Interviewer: The target is a LytTR family DNA-binding domain-containing protein from Ligilactobacillus animalis: MISLNSQAGKVYAITEHGSYQIKKKLYEVAELLSPDFVKISRSEFVNLNYLDHLELTVQGTIALKLKNGTTTFVARRCVKNLKERLGI

The starting antibody Fv, numbered sequentially along each chain: VH: EVKLVESGGGLVKLGGSLKLSCAASGFDFDIYAMSWVRQTPEKRLELVAAIDLIKNIPYYPDTVKGLFTISRDNAKNTLYLQMSRLKSEDTALYYCTRGDYDIENDEESSYWGQGTSVTVSS VL: DIVLTQSTSSLSASLGDRVTITCRASQDISNYLSWYQQRPDGTVKLLIYYASKLQSGVPSRFSGSGSGTDYSLTITNLEQEDIATYFCQQRVRYLQLTFGGGTKLEIK

Folding the sequences together gives this model.
Amino acid sequence: MISLNSQAGKVYAITEHGSYQIKKKLYEVAELLSPDFVKISRSEFVNLNYLDHLELTVQGTIALKLKNGTTTFVARRCVKNLKERLGI
Amino acid sequence: EVKLVESGGGLVKLGGSLKLSCAASGFDFDIYAMSWVRQTPEKRLELVAAIDLIKNIPYYPDTVKGLFTISRDNAKNTLYLQMSRLKSEDTALYYCTRGDYDIENDEESSYWGQGTSVTVSS
Amino acid sequence: DIVLTQSTSSLSASLGDRVTITCRASQDISNYLSWYQQRPDGTVKLLIYYASKLQSGVPSRFSGSGSGTDYSLTITNLEQEDIATYFCQQRVRYLQLTFGGGTKLEIK
Repeated sequence: MISLNSQAGKVYAITEHGSYQIKKKLYEVAELLSPDFVKISRSEFVNLNYLDHLELTVQGTIALKLKNGTTTFVARRCVKNLKERLGI
Repeated sequence: EVKLVESGGGLVKLGGSLKLSCAASGFDFDIYAMSWVRQTPEKRLELVAAIDLIKNIPYYPDTVKGLFTISRDNAKNTLYLQMSRLKSEDTALYYCTRGDYDIENDEESSYWGQGTSVTVSS
Repeated sequence: DIVLTQSTSSLSASLGDRVTITCRASQDISNYLSWYQQRPDGTVKLLIYYASKLQSGVPSRFSGSGSGTDYSLTITNLEQEDIATYFCQQRVRYLQLTFGGGTKLEIK
């Protein structure tokens, strides 16, 4: 599983094989995540094993470039923990 | 509340050195990019240094590259500007600034201190 | 470097007036343009970001417009507290900020 997110009150698991809806609340699914996951916003968790690299946007936010070619963005309140997890 | 307080300005001779400080409070200091912006006597605003939030990589415009050094001490919540070989054109009011973009609410913010005055005399 | 030109350095206007301040960039800055107010006491405040988005707590009589290389700040129903110098600022490249020369607004 690459990421877990919430959109319009519905929870989705993003995998190498597609996107799947989970009939549970985000916090309930998040409790089952491996230690490889990190929270990046109020609505999204990302598996660090799928992180390719970081970029900084023109507005100074962190963009995560994932190995599946997708990009997601880190909320400011999540930056400190992300930096600790990455040793940066 | 976000607060930025600059200090260390004063009168300095041509060719001299000066170190400015900016005490930051009211926010988690090490997760923001920080900048020094100066206002010249002609009232022009100029960026003189910035430091990023990931690896503390600095940026300097060519006018001060090799002469100014930005740094920070995250344990003390303090941003620094070391200035060397000062010239008359470095006379200015120096502001400490913090910008932010809140992606969850699509909102930008910018905070400026009151500034610290540097006068370079012959 | 990206140069921002505010062609008018000083404006005089009356209370209640509508004024427009312009900013031209030397190249396309893709709406990464902000407007700042510097009051006479030196206090600097963000008014507008991303060319047209109003910062929280800024009165709705302020508005921003433009795209590409040409941008403007409009103030309607001018009030005494609007006496200030207005600067445009771009950040099309991360950390590499440049500012316009400023437009000083005075009330007659």

Where does it sit?

Designer: The heavy-chain loops meet the target's helical R76, K80 and K83 and reach R42 and F73. Both chains meet the target's strand and loop from L56 to I62. All structures and outcomes here are computed, not measured. Each candidate is compared with the template, the best design so far.

Interviewer: Light-chain Q96, in CDR-L3, has no steady target contact. Is Q96→E favourable?

Designer: Neutral, as predicted, so the template stays. Glutamate finds no partner either.

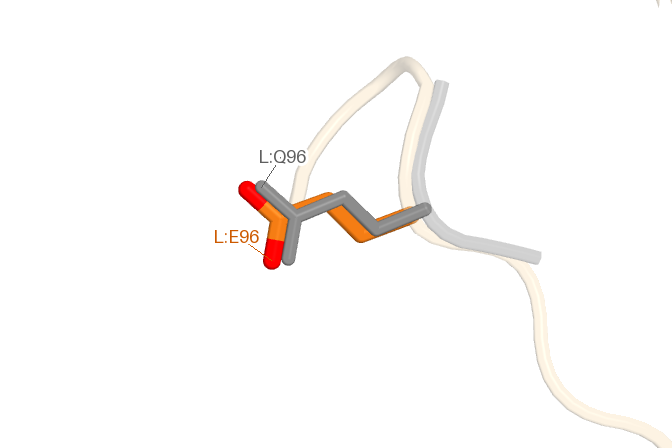
Light-chain Q96→E, with no target residue close enough to draw; close-ups show old side chains gray, new ones orange and target residues blue. These views use one predicted model apiece and draw its polar contacts as dashes; the text goes by what most predictions agree on, which may be fewer bonds.

Interviewer: Light-chain Y94 rests on target L56 and G60. Is Y94→P a gain or a loss?

Designer: A predicted gain, and the new template. Proline packs against target L56, T57 and V58, while light-chain R91 and L95 gain contacts. Its compact, rigid ring may shape the loop to fit this stretch.

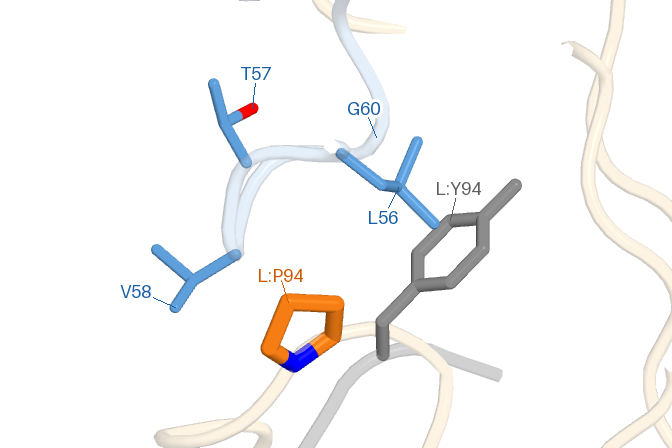
Light-chain Y94→P beside target L56, T57, V58 and G60.

Interviewer: Light-chain P94 covers target L56 to V58; light-chain Q55 and L97 lack steady contacts. Is Q55→A with P94→Y and L97→Y an upgrade?

Designer: No, a predicted downgrade. Tyrosine 94 reaches target Q59 and G60 but gives up T57, and the other two remain out of contact. Undoing the proline is the likeliest cause.

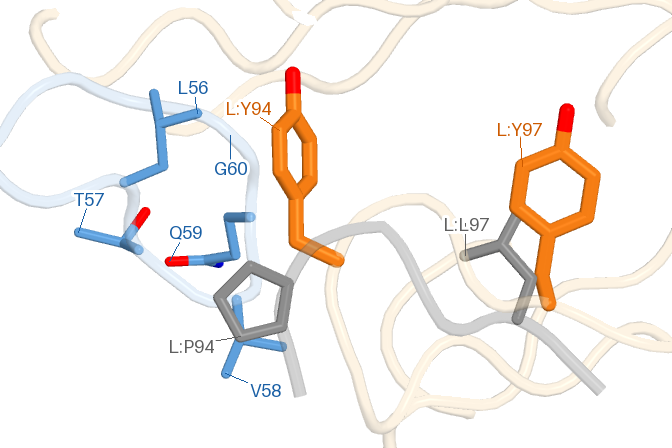
Light-chain P94→Y and L97→Y, with target L56 through G60.

Interviewer: Heavy-chain D28 grazes target K80, Y32 lies against R76, and I103 covers F73 to A75. Are D28→Q, Y32→Q and I103→Y favourable?

Designer: Strongly unfavourable in the prediction. Tyrosine 103 adds a hydrogen bond to target F73's backbone, but glutamine 32 hardly reaches R76. Losing an aromatic ring against arginine may matter, though no mutation is isolated.

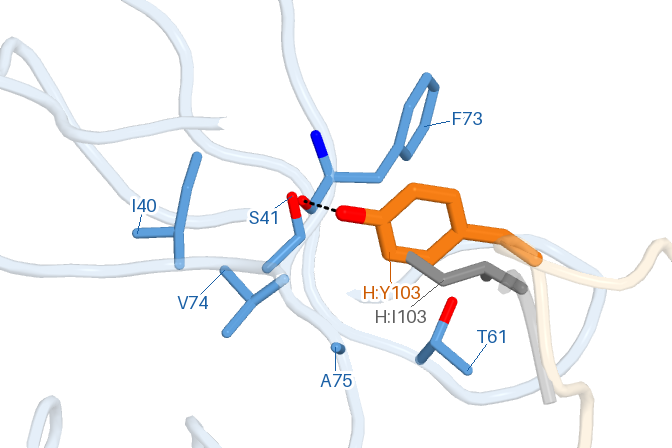
Heavy-chain I103→Y near target F73, V74 and A75.

Interviewer: Heavy-chain Y101 touches target Q59 and T61, and E104 pairs with R42 and R77. Light-chain R91 contacts target V58 and Q59. What of Y101→Q, E104→D and R91→Y?

Designer: A large predicted loss. The shorter aspartate loses the salt bridge to target R42, glutamine loses T61, and tyrosine only brushes V58. Any could contribute.

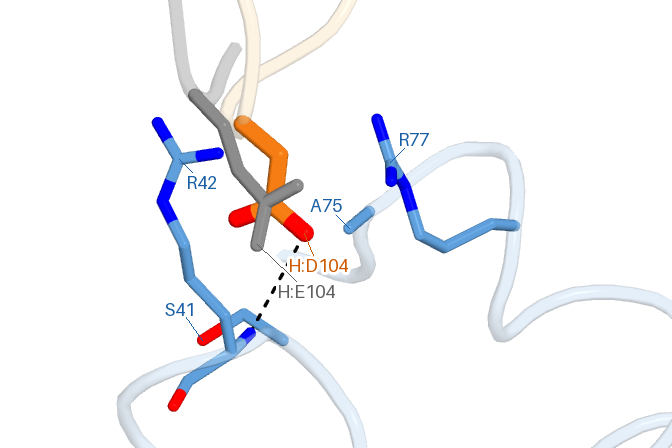
Heavy-chain E104→D with target S41, R42, A75 and R77.

Interviewer: Heavy-chain G99, in CDR-H3, makes no steady contact. Is G99→Y an upgrade?

Designer: No, a modelled downgrade. Tyrosine reaches target Q59, but light-chain R91 loses that contact, suggesting the ring crowds an occupied spot.

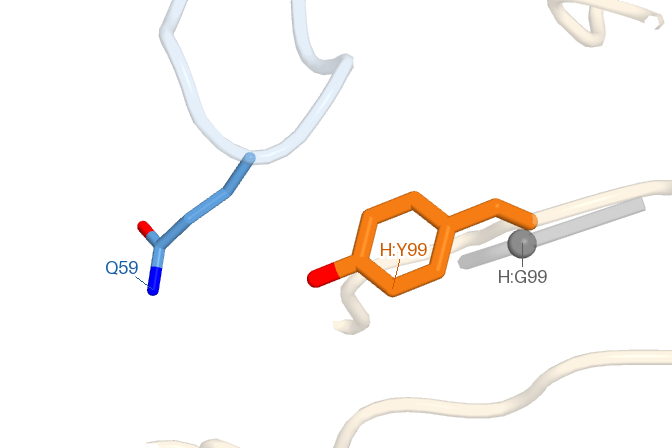
Heavy-chain G99→Y beside target Q59.

Interviewer: Heavy-chain Y101 lies on target Q59 and T61. Is Y101→T favourable alone?

Designer: Strongly unfavourable, by prediction. Threonine skims both, and light-chain Y32 loses target V58 and Q59. The large ring probably supports packing across both chains.

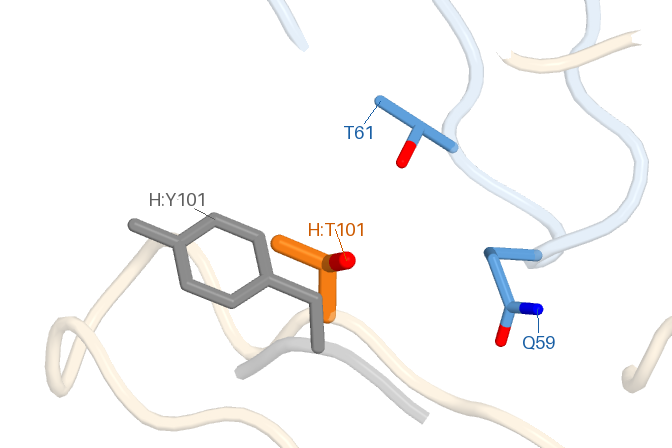
Heavy-chain Y101→T with target Q59 and T61.

Interviewer: Heavy-chain K55, in CDR-H2, just brushes target I88. Is K55→I a gain or a loss?

Designer: A predicted wash, so it isn't kept. Isoleucine packs against target I88, but that contact seems peripheral.

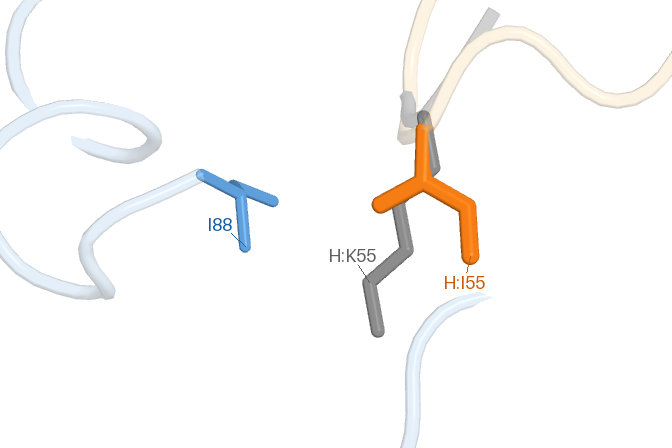
Heavy-chain K55→I beside target I88.

Interviewer: Heavy-chain D30 salt-bridges target K80, and N105 grazes R42. Light-chain Q55 has no steady contact. Is D30→N with N105→D and Q55→G an upgrade?

Designer: Yes, a predicted upgrade, and all three enter the template. The salt bridge goes, but asparagine keeps a backbone hydrogen bond to target K83. Aspartate 105 sits near target R42 and R77, where negative charge may help. Glycine touches nothing, and the credit can't be divided.

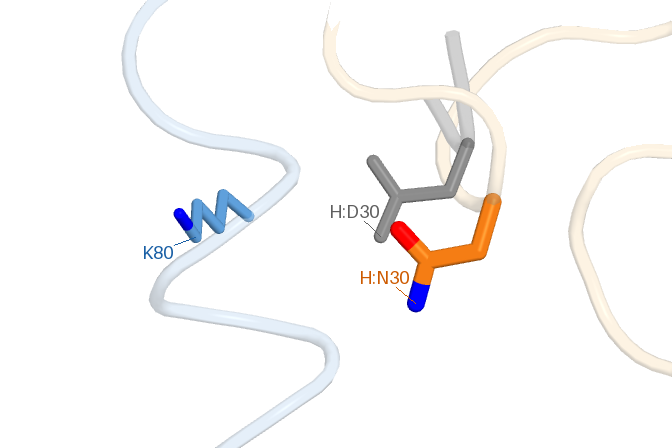
Heavy-chain D30→N near target K80.

Interviewer: Heavy-chain Y32 meets target R76 and K55 grazes I88; light-chain R91 meets target Q59. Are Y32→Q, K55→A and R91→Y favourable?

Designer: Strongly unfavourable, as computed. No reliable binding arrangement emerges, so there are no contacts to read. Y32→Q and R91→Y each appeared in earlier losses, making them suspects.

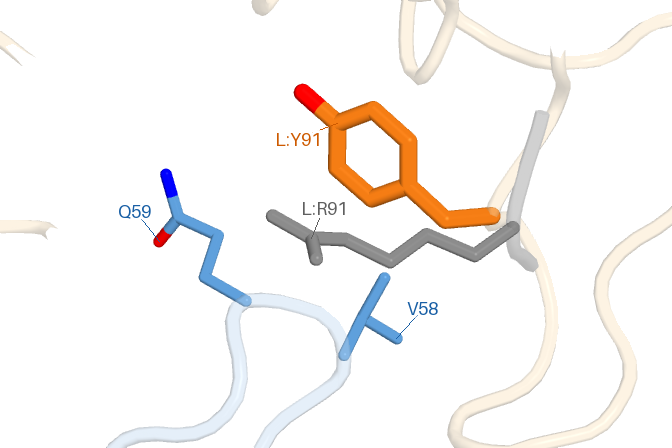
Light-chain R91→Y laid onto the template's pose, with target V58 and Q59.

Interviewer: Heavy-chain K55 still skims target I88. Is K55→L a gain or a loss?

Designer: Neither, in the prediction, and the template stands. Like isoleucine, leucine packs there without evident benefit.

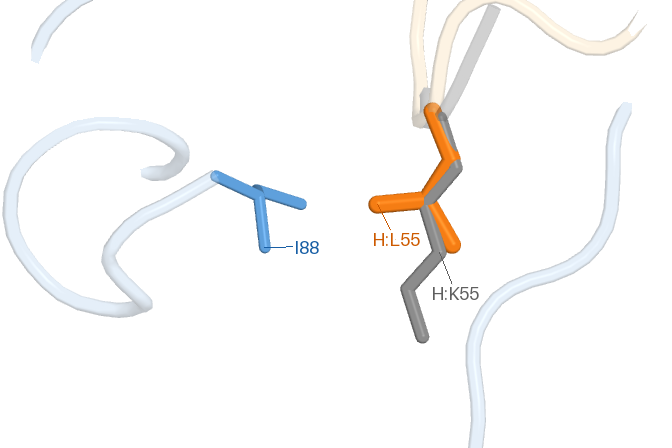
Heavy-chain K55→L beside target I88.

Interviewer: Is heavy-chain Y101→L, at the contact with target Q59 and T61, an upgrade?

Designer: No, a large predicted downgrade. Leucine keeps only target Q59. Given threonine's result too, tyrosine's reach and flat ring seem to matter beyond simple hydrophobicity.

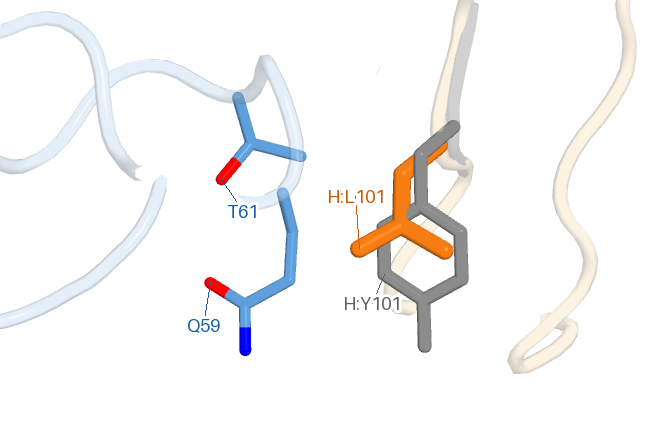
Heavy-chain Y101→L with target Q59 and T61.

Interviewer: Heavy-chain Y32 touches target R76, I54 covers L54 to L56 and I62, and E104 pairs with R42 and R77. Are Y32→L, I54→F and E104→D favourable?

Designer: Strongly unfavourable by prediction, with no dependable placement. Three contact patches change together, so the cause stays open.

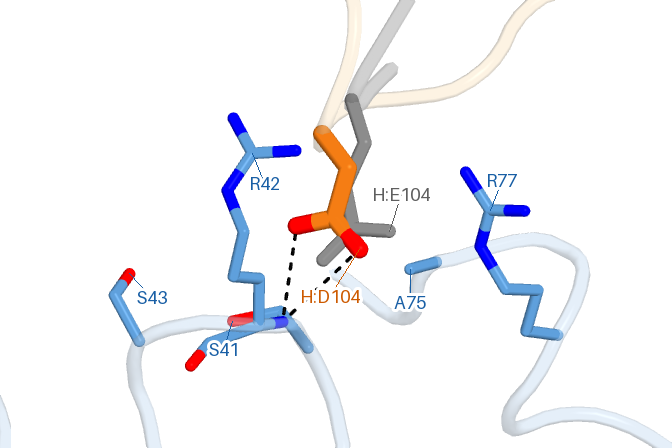
Heavy-chain E104→D with target S41, R42, S43, A75 and R77.

Interviewer: Heavy-chain N30 bonds through its backbone to target K83, I31 packs against V79 and K80, and I103 covers F73 to A75. Gain or loss for N30→W, I31→V and I103→Y?

Designer: A predicted gain, giving a new template. Tryptophan spreads over target K80, K83 and E84, plausibly covering their aliphatic stems. Valine packs against target K80 and K83, and tyrosine against F73. None earns sole credit, but I103→Y, part of an earlier loss, is tolerated here.

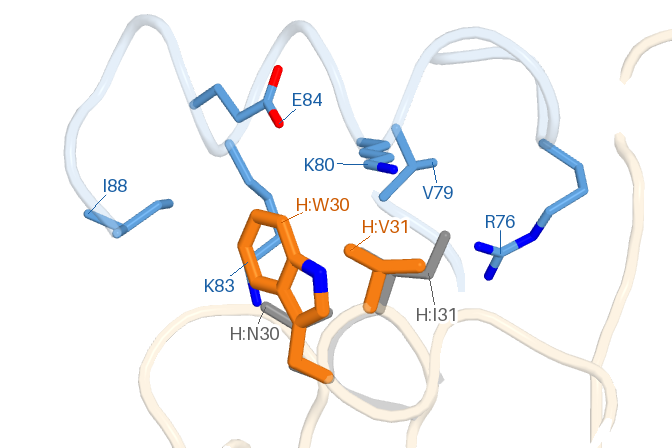
Heavy-chain N30→W and I31→V with target R76, V79, K80, K83 and E84.

Interviewer: Heavy-chain W30 covers target K80, K83 and E84, and heavy-chain Y32 meets R76. Light-chain Y32 touches target V58. Is W30→Q with Y32→W in both chains an upgrade?

Designer: No, a steep predicted downgrade. Both new tryptophans keep their partners, but glutamine packs only on target K80, and heavy-chain D28 loses its salt bridge there. Thinner coverage of the helix may explain it, as may the bulkier rings.

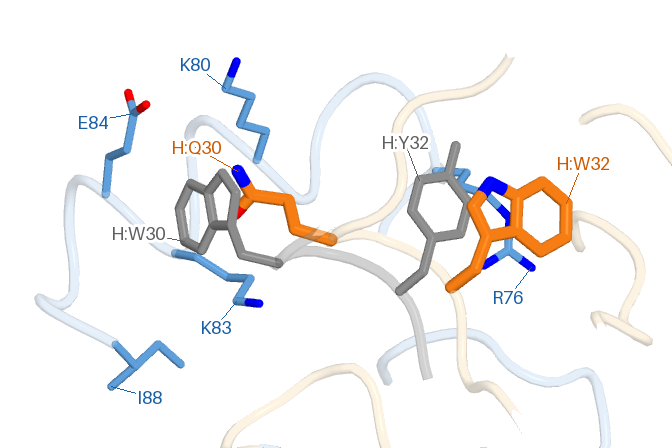
Heavy-chain W30→Q and Y32→W with target R76, K80, K83 and E84.

Interviewer: Heavy-chain L53 and I54 share target I62, and light-chain R91 hydrogen-bonds to target Q59's backbone. Are L53→Y, I54→V and R91→Q favourable?

Designer: Strongly unfavourable, as modelled, and the complex is too uncertain to interpret. Reshaping the hydrophobic pair or removing the arginine could be responsible.

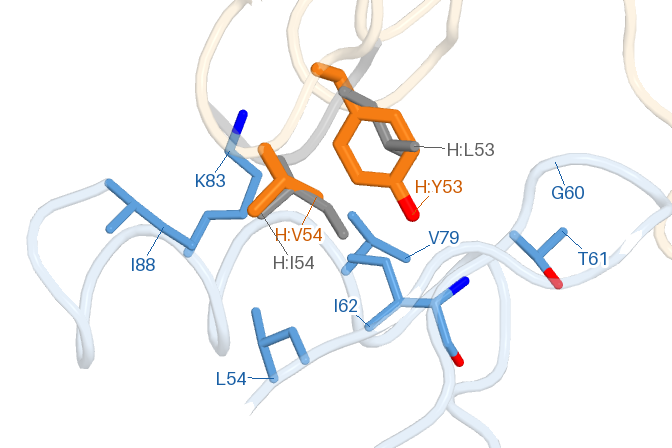
Heavy-chain L53→Y and I54→V laid onto the template's pose, with target L54, I62 and K83.

Interviewer: Heavy-chain Y101 touches target Q59, and D102 bonds to R76's backbone. Light-chain R91 contacts target V58 and Q59. Gain or loss for Y101→A, D102→P and R91→K?

Designer: A large predicted loss, without a trustworthy pose. Removing the tyrosine ring fits earlier losses, though proline could also distort the loop.

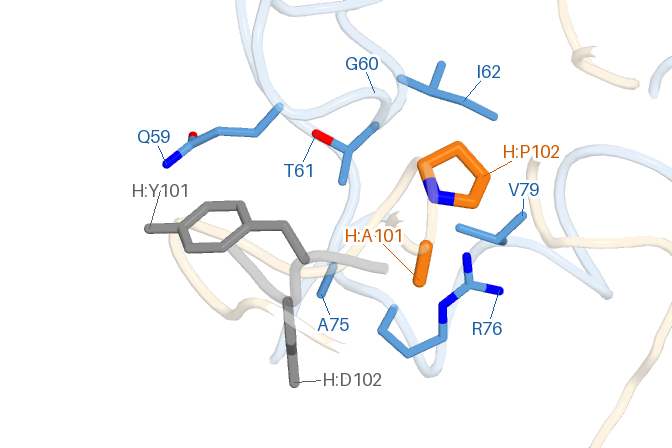
Heavy-chain Y101→A and D102→P laid onto the template's pose, with target Q59, T61 and R76.

Interviewer: Which design comes out best?

Designer: The template carrying heavy-chain D30→W, I31→V, I103→Y and N105→D, with light-chain Q55→G and Y94→P. It is predicted to bind far better than the start, with a confidently modelled interface.

Its sequence: VH: EVKLVESGGGLVKLGGSLKLSCAASGFDFWVYAMSWVRQTPEKRLELVAAIDLIKNIPYYPDTVKGLFTISRDNAKNTLYLQMSRLKSEDTALYYCTRGDYDYEDDEESSYWGQGTSVTVSS VL: DIVLTQSTSSLSASLGDRVTITCRASQDISNYLSWYQQRPDGTVKLLIYYASKLGSGVPSRFSGSGSGTDYSLTITNLEQEDIATYFCQQRVRPLQLTFGGGTKLEIK

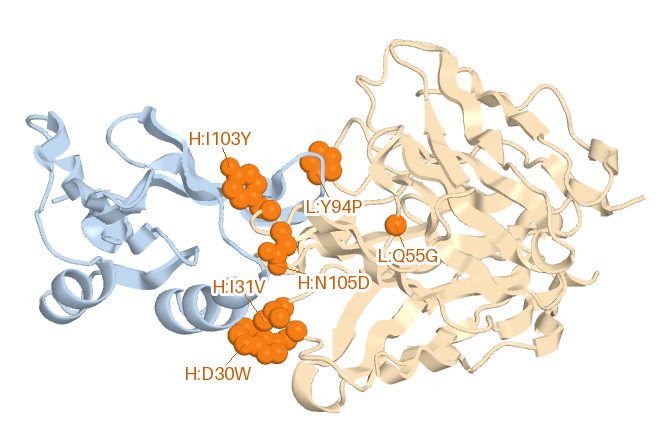
The final complex, target pale blue and binder pale orange, with side chains that differ from the start as orange spheres.

Interviewer: What does this target want from a binder?

Designer: Along the target's L56 to I62, the predictions favour proline at light-chain 94 and tyrosine at heavy-chain 101, both supported by single mutations. Aliphatic heavy-chain L53 and I54 and light-chain R91 complete that patch.

On the target's helix, they favour broad packing from heavy-chain W30 and V31, with Y32 against R76. Acidic heavy-chain side chains meet the target's positive charges: D28 at K80, D100 at R76, and E104 and D105 at R42. These preferences rest on modelled contacts and grouped mutations, so they are less certain.

The predictions argue against shrinking heavy-chain Y101 or putting tyrosine at heavy-chain 99. Every candidate replacing heavy-chain Y32, I54 or E104, or light-chain R91, also fares far worse, though always alongside other mutations. Extra hydrophobic contact with target I88 brings no predicted benefit.